# A minibinder against a Siphonobacter aminotransferase

The target was an aminotransferase from Siphonobacter, possibly a single domain of it: MKTTYQIKSSNAGFEIYNEHEKLLTTFRYDGWFSSNGKAELPDKQLFLKPKNIWASKFDIFINEIDKGDIVFNWKGQIIIRIDYDGKEKIFLLKGRGLMNHHFILENEMGIVTLAFMPRFNWTSFRYEYQVEVEPNQESPLELLISCQFAINLYMTMTTAAAV

The starting design was a 75-residue minibinder: MKRETVREYAKKYIEDLGKRRPGLENLDTTSLLGVSLVFARDLAEALDEDMDEETQDMVLETFHEEYEEFKKENQ

A model of the two together, with the target as the first chain:
């Protein structure tokens, strides 16, 4: 039995729900033209901010402490480095499928830990993501937020670059 | 990989792309990031060179400097 989440995106950010449709957290961009944003988690705050002006790297702050980063590289890879339990963890987030709309998160050993599957919601006319957590893998909200932020940015920038 | 080489490739890349893409001077930050990463990939292929994180930072910085010059010339 896999743990699942639903993530609903909009122009203002995204919301993460558990399998019982309970809202767990909301991530919001700081403004209409800003890639940075924040989320309220139980007993902590998360901020994502560009590390450089060309925005290829983002810092992950938890309670104003630098806990990691998100790096977009020239090979089309997304590297997420994050400390959420006292030890830095390194993940590789990859697009899959013909359109690269399906994403998987791999740990340092190349084991898939999370899968992000897009679903179109005909009622809302928006794409939503269903997230499946692989057996015995962790899915802290900090990691889920970082992944979805990166997916949204990746999808936007790859559409723009294709022209 | 030398910054001046990157600059020359970036100038040409932006010039050529500007001929094909109306409004190139008006890219938002996310769109520009996407274009710059494709440039970095194409540059790595053209030079048959890999890029570490520090080298990529220099490449993206140089590309953005040349993009800013392009914007000035097309306002």
């Amino acid at each position: 039995m896999k743990t699942t989440y639903q993530i609903k995106s909009s122009n203002a950010g995204f919301e993460i729900y558990n399998e019982h449709e309970k809202l767990l957290t909301t991530f919001r961009y700081d403004g209409w033209f800003s890639s940075n944003g924040k989320a309220e988690l139980p007993d902590k705050q998360l901020f994502l901010k560009p590390k450089n002006i060309w925005a290829s790297k983002f810092d992950i702050f938890i309670n104003e402490i630098d806990k990691g980063d998100i790096v977009f590289n020239w090979k089309g890879q997304i590297i997420i480095r994050i400390d959420y339990d006292g030890k830095e963890k390194i993940f590789l987030l990859k697009g899959r499928g013909l359109m690269n709309h399906h994403f998987i998160l791999e740990n340092e050993m190349g084991i898939v830990t999370l899968a992000f599957m897009p679903r179109f919601n005909w009622t809302s006319f928006r794409y939503e993501y269903q997230v499946e957590v692989e057996p015995n893998q962790e899915s802290p909200l900090e990691l889920l937020i970082s992944c979805q932020f990166a997916i949204n940015l990746y999808m936007t920038m790859t559409t723009a670059a294709a022209v | 990989m030398k910054r001046e080489t990157v600059r020359e490739y970036a100038k040409k890349y932006i010039e050529d792309l500007g001929k094909r893409r109306p409004g190139l001077e008006n890219l938002d930050t996310t769109s520009l990031l996407g274009v710059s990463l494709v440039f970095a990939r194409d540059l790595a292929e053209a030079l048959d060179e890999d890029m570490d994180e520090e080298t990529q930072d220099m490449v993206l910085e140089t590309f953005h400097e040349e993009y800013e010059e392009f914007k000035k010339e097309n306002q």

The site combined two target loops, bearing Trp54 and Trp74, with neighboring strand residues and a helical stretch from Leu153 to Ala161. The binder's helix 2 ran from that stretch to target Trp74, while helix 3 lay against target Trp54 and formed salt bridges with target Lys57 and Arg81. All structures and outcomes here were computed, by modelling each complex and evaluating its interface, and none was measured.

## Helix 2 and its neighbors across the site

The substitution L33A, in helix 2, gave a better predicted binder. Binder Leu33 had rested against target Ala55, Ser56 and Met157, whereas alanine reached only Ala55. Other contacts with target Met157 and Lys75 went too, but binder Val38 now met target Ala161. The smaller side chain may have let the helix settle more comfortably, and it was carried forward.

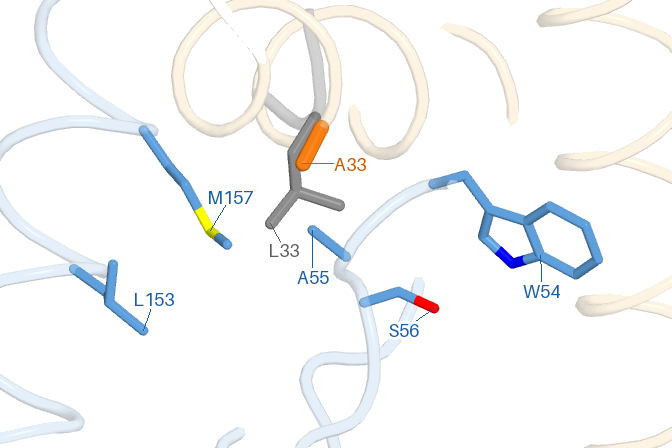
L33A beside target Ala55, Ser56 and Met157, with the old side chain gray, the new one orange and target residues blue. Throughout, dashed lines are the polar contacts of just the one model drawn; the discussion ignores those that don't recur across predictions.

V38Y+R41I+Q56N was predicted to impair binding severely. In helix 2, Tyr38 still touched target Ala161, and Ile41 lay against target Trp74 and Gly76. In helix 3, however, Asn56 lacked the hydrogen bonds that Gln56 had made to the backbone of target Phe72 and Trp74. An amide one methylene shorter plausibly fell out of reach, although its effect was not isolated.

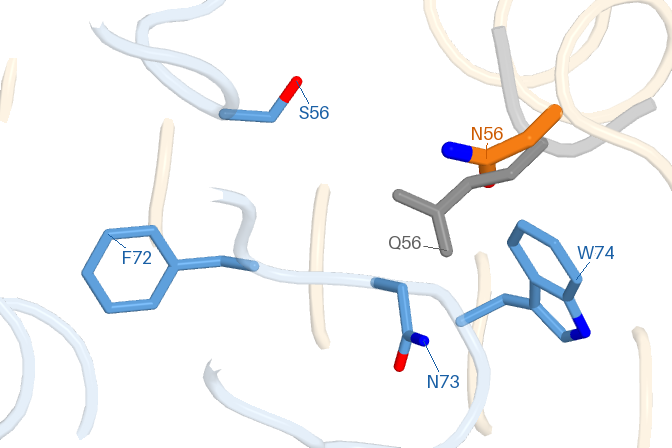
Q56N with target Phe72, Asn73 and Trp74.

A40V was computed to be strongly unfavorable. Binder Ala40, in helix 2, had only grazed target Trp74. Valine packed against it, but binder Asp50 lost that ring and binder Val38 left target Ala161. A branched side chain probably crowded the space around the indole.

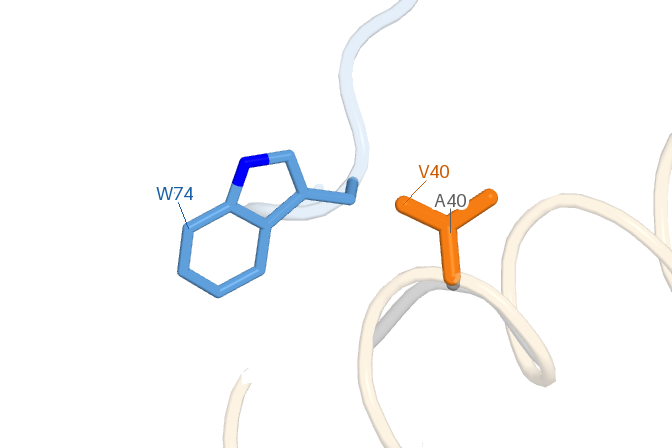
A40V next to target Trp74.

The variant T29M+R41L+D57L was far inferior by the score. Beforehand, binder Thr29 had skimmed target Ile53 and Ala55, binder Arg41 had lain against target Trp74, and binder Asp57 had paired with target Lys57. Leucine cannot form that salt bridge, but the complex could not be modelled reliably, so the cause remained open.

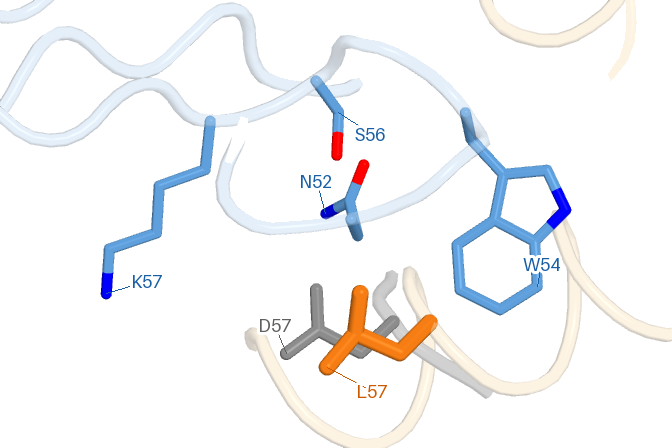
D57L near target Trp54, Ser56 and Lys57.

## Around the two tryptophan loops

H64Y brought a predicted gain. Binder His64, in helix 3, had contacted target Trp54, and tyrosine kept that contact while adding target Ile53. The longer aromatic side chain seemingly covered more of this hydrophobic loop. The best design so far now carried L33A+H64Y.

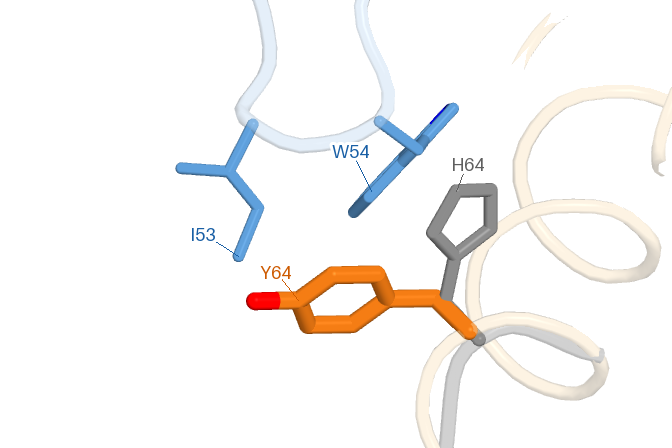
H64Y alongside target Ile53 and Trp54.

With M51L, predicted binding was essentially unchanged. In the binder loop preceding helix 3, either residue packed against target Trp74 and made a backbone hydrogen bond to it, as expected for a conservative hydrophobic exchange. Binder Asp50 gained a salt bridge with target Lys75, but the variant was not kept.

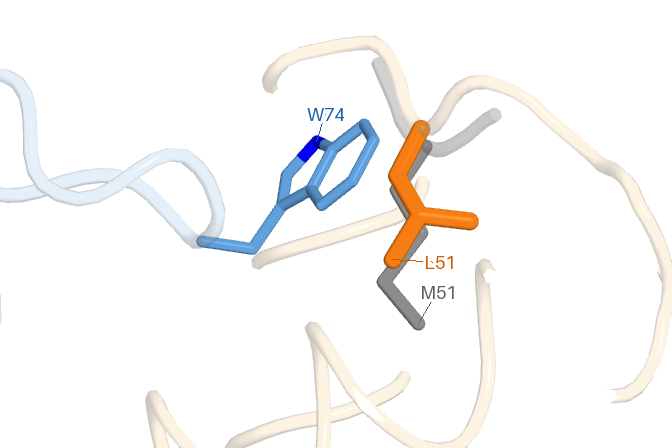
M51L beside target Trp74.

D50E+Q56A+E61D made a much poorer predicted binder. Binder Glu50 traded packing on target Trp74 for a salt bridge with target Lys75, and binder Asp61 stayed on target Trp54. Ala56 could not make the glutamine's hydrogen bonds to the target backbone, and binder Glu53 lost target Arg81. Removing the amide was a likely cost, though the other substitutions may have contributed.

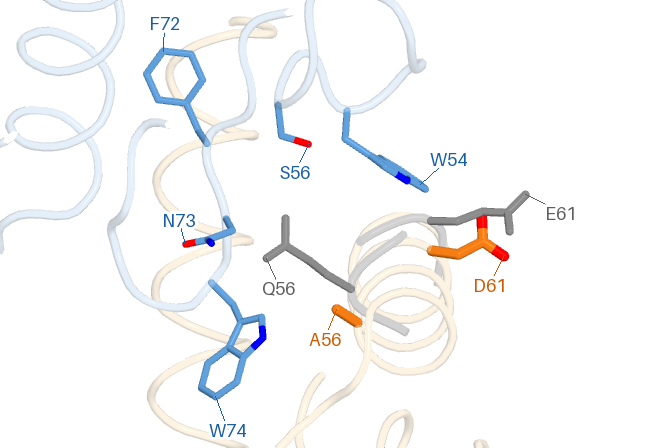
Q56A and E61D with target Trp54, Phe72, Asn73 and Trp74.

A large predicted loss followed A33I+M51L+D57G. Binder Ile33 touched target Ser56 and Met157 in place of Ala55, Leu51 preserved the binder loop's contacts at that position, and Gly57 gave up the salt bridge to target Lys57. Since M51L alone had been neutral, suspicion fell on renewed bulk at position 33, or on a glycine that removed a charge and may have loosened helix 3.

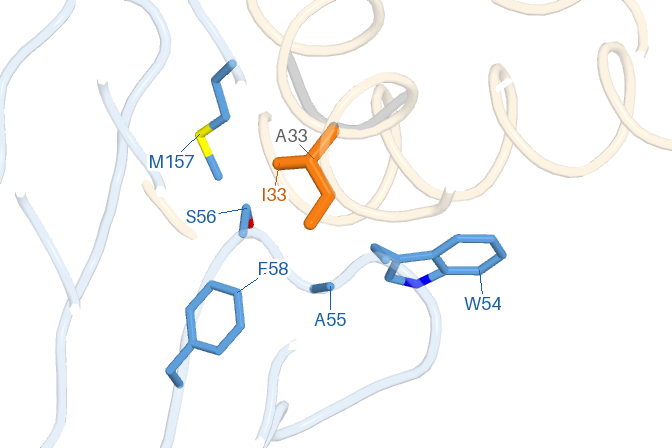
A33I among target Ala55, Ser56 and Met157.

A40W was computed to be highly unfavorable. Binder Ala40 had sat at the edge of target Trp74, and with tryptophan there the binder had no dependable placement. No new contacts could be read, but the result fitted the lack of room suggested by valine.

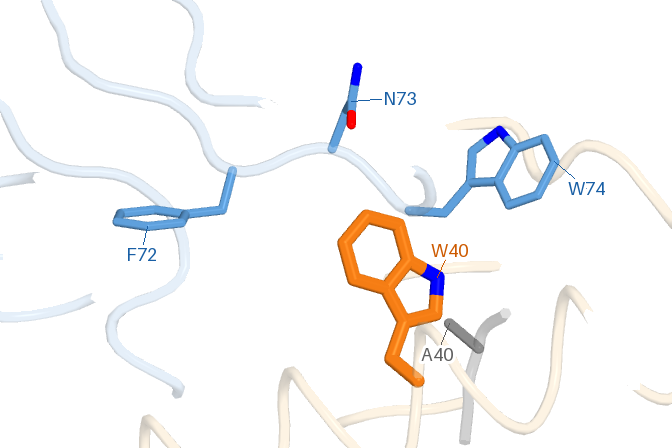
A40W near target Phe72, Asn73 and Trp74.

M51L+E68M+E73A was predicted to improve binding. Binder Leu51 held target Trp74 as methionine had, while positions 68 and 73 in helix 3 made no persistent target contact before or after. The contacts therefore did not explain the gain. Given the neutral result for M51L alone, removing the glutamates may have acted indirectly, through charge or helix stability. All three substitutions joined L33A+H64Y in the best design so far.

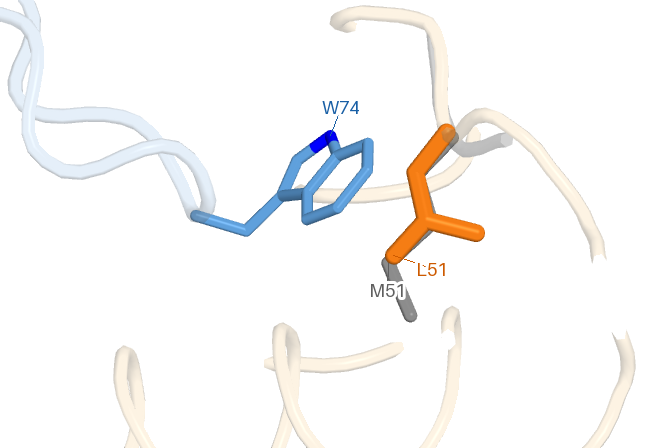
M51L and target Trp74.

## The packing faces of helices 2 and 3

V38S left the design about level by the score. Binder Val38 had packed against target Ala161, which serine hardly reached, while binder Arg41 gained a hydrogen bond to the backbone of target Trp74. Either the changes offset each other or the valine contact mattered little. Valine was retained.

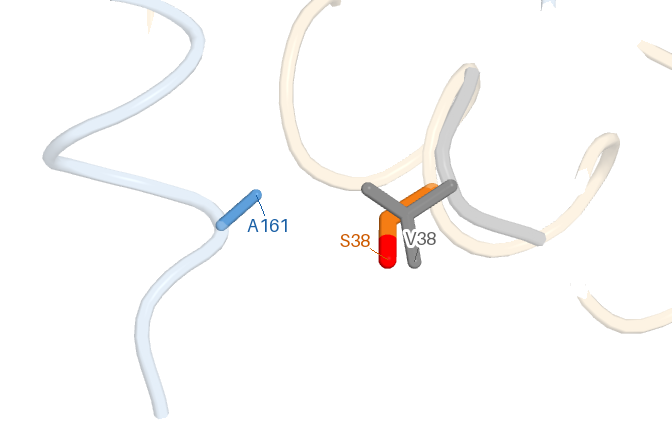
V38S opposite target Ala161.

D16E+A33K+L60A was a far poorer predicted binder. Position 16, in helix 1, had no stable target contact with either residue. Binder Lys33 hydrogen-bonded to the backbone of target Asn52 and Ala55, and binder Ala60 still touched target Trp54. Along helix 2, however, Thr30, Val38 and Arg41 lost target Leu153, Ala161 and Trp74, respectively. The long lysine may have displaced the helix, although trimming binder Leu60 could also have cost hydrophobic burial.

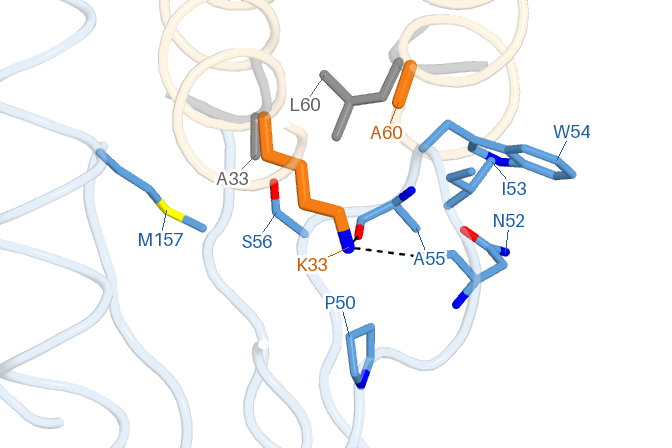
A33K and L60A with target Asn52, Trp54, Ala55 and Met157.

L60W produced a large predicted loss. Binder Leu60, in helix 3, had contacted target Trp54, and tryptophan extended to target Ser56 and Asn73 as well. Meanwhile binder Leu37 came away from target Phe72 and Asn73, and binder Arg41 from target Trp74. The large ring apparently won its contacts at the expense of helix 2.

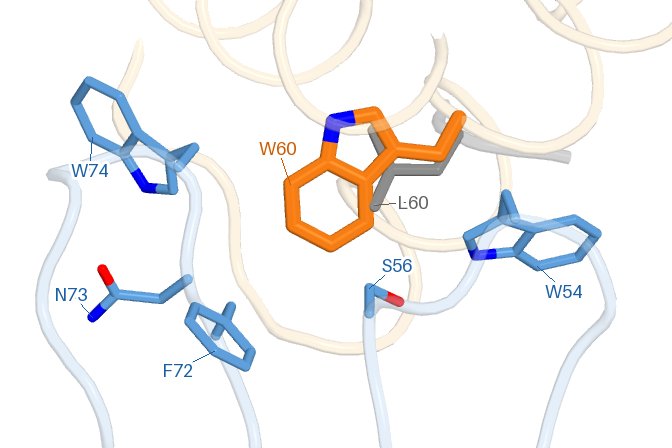
L60W amid target Trp54, Ser56 and Asn73.

A40P was predicted to impair binding sharply. Like alanine, proline scarcely met target Trp74, yet binder Arg21 lost its hydrogen bond to the backbone of target Ala160, and binder Thr30 left target Leu153 and Thr156. Proline lacks the backbone NH that a helix relies on, so distortion of helix 2 could account for these distant losses.

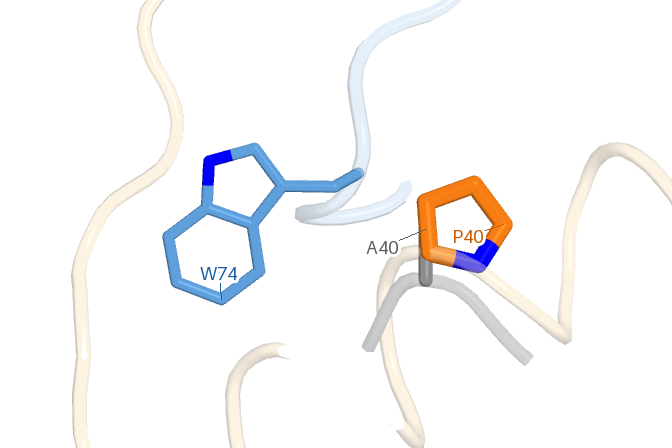
A40P beside target Trp74.

By the score, T29Q+L37F+E61A was greatly inferior. Binder Gln29 added a hydrogen bond to the backbone of target Ile53, and binder Ala61 remained against target Trp54. Binder Phe37 kept the leucine's contacts with target Phe72 and Asn73 and also reached Ser56 and Met157. Yet binder Thr30, Ala33 and Val38 lost target Leu153, Ala55 and Ala161, respectively. Added bulk may again have shifted helix 2, though no single substitution could be blamed.

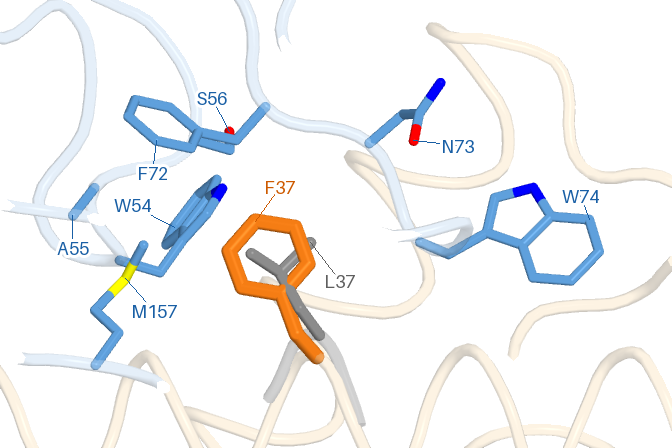
L37F with target Ser56, Phe72, Asn73 and Met157.

D50E+D57Y+Y64W was computed to be very unfavorable. Binder Glu50 kept the aspartate's contacts with target Trp74 and Lys75. Binder Tyr57 exchanged the salt bridge to target Lys57 for packing against target Trp54, and binder Trp64 held that same ring but lost target Ile53. Binder Glu53 also parted from target Arg81. Extra aromatic surface seemingly could not repay the lost charge pairing and loop coverage.

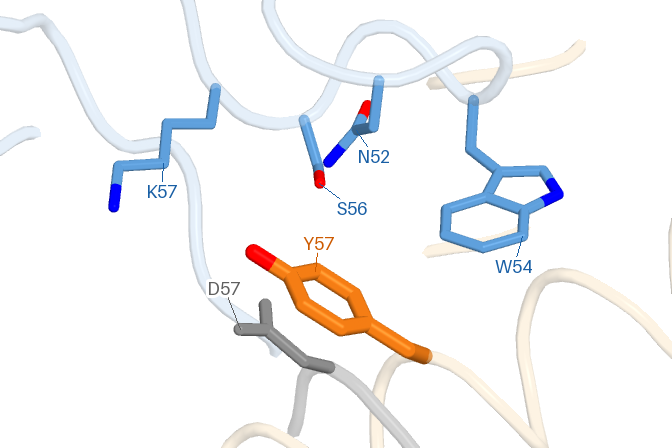
D57Y near target Trp54 and Lys57.

## The whole interface

The best design overall carried L33A+M51L+H64Y+E68M+E73A and was a far better predicted binder than the starting design: MKRETVREYAKKYIEDLGKRRPGLENLDTTSLAGVSLVFARDLAEALDEDLDEETQDMVLETFYEEYMEFKKANQ

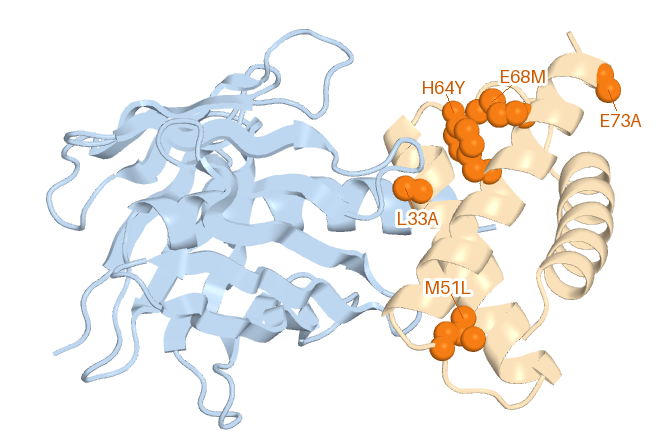
The final complex, with the target pale blue, the binder pale orange and side chains that differ from the start as orange spheres.

The predictions favored a compact face on binder helix 2: alanine at positions 33 and 40, Thr30 against target Leu153 and Thr156, and Leu37 against target Phe72 and Asn73. Binder position 38 accepted valine or serine. Target Trp74 was surrounded by binder Arg41, Ala44, Asp50 and either leucine or methionine at 51, while target Trp54 was best served by a medium-sized leucine at binder position 60 and a tyrosine at 64 that also reached target Ile53.

The favored polar arrangement kept binder Gln56 bonded to the backbone of target Phe72 and Trp74, and binder Glu53 and Asp57 facing the positive patch of target Lys57 and Arg81. Evidence for positions 56 and 57 came only from combined substitutions, and neither Glu53 nor binder Arg21, which bonded to target Ala160, was varied. The predictions argued against removing those polar groups, putting proline in helix 2, or enlarging binder positions 40, 60 and probably 33, where new local contacts repeatedly came with losses elsewhere.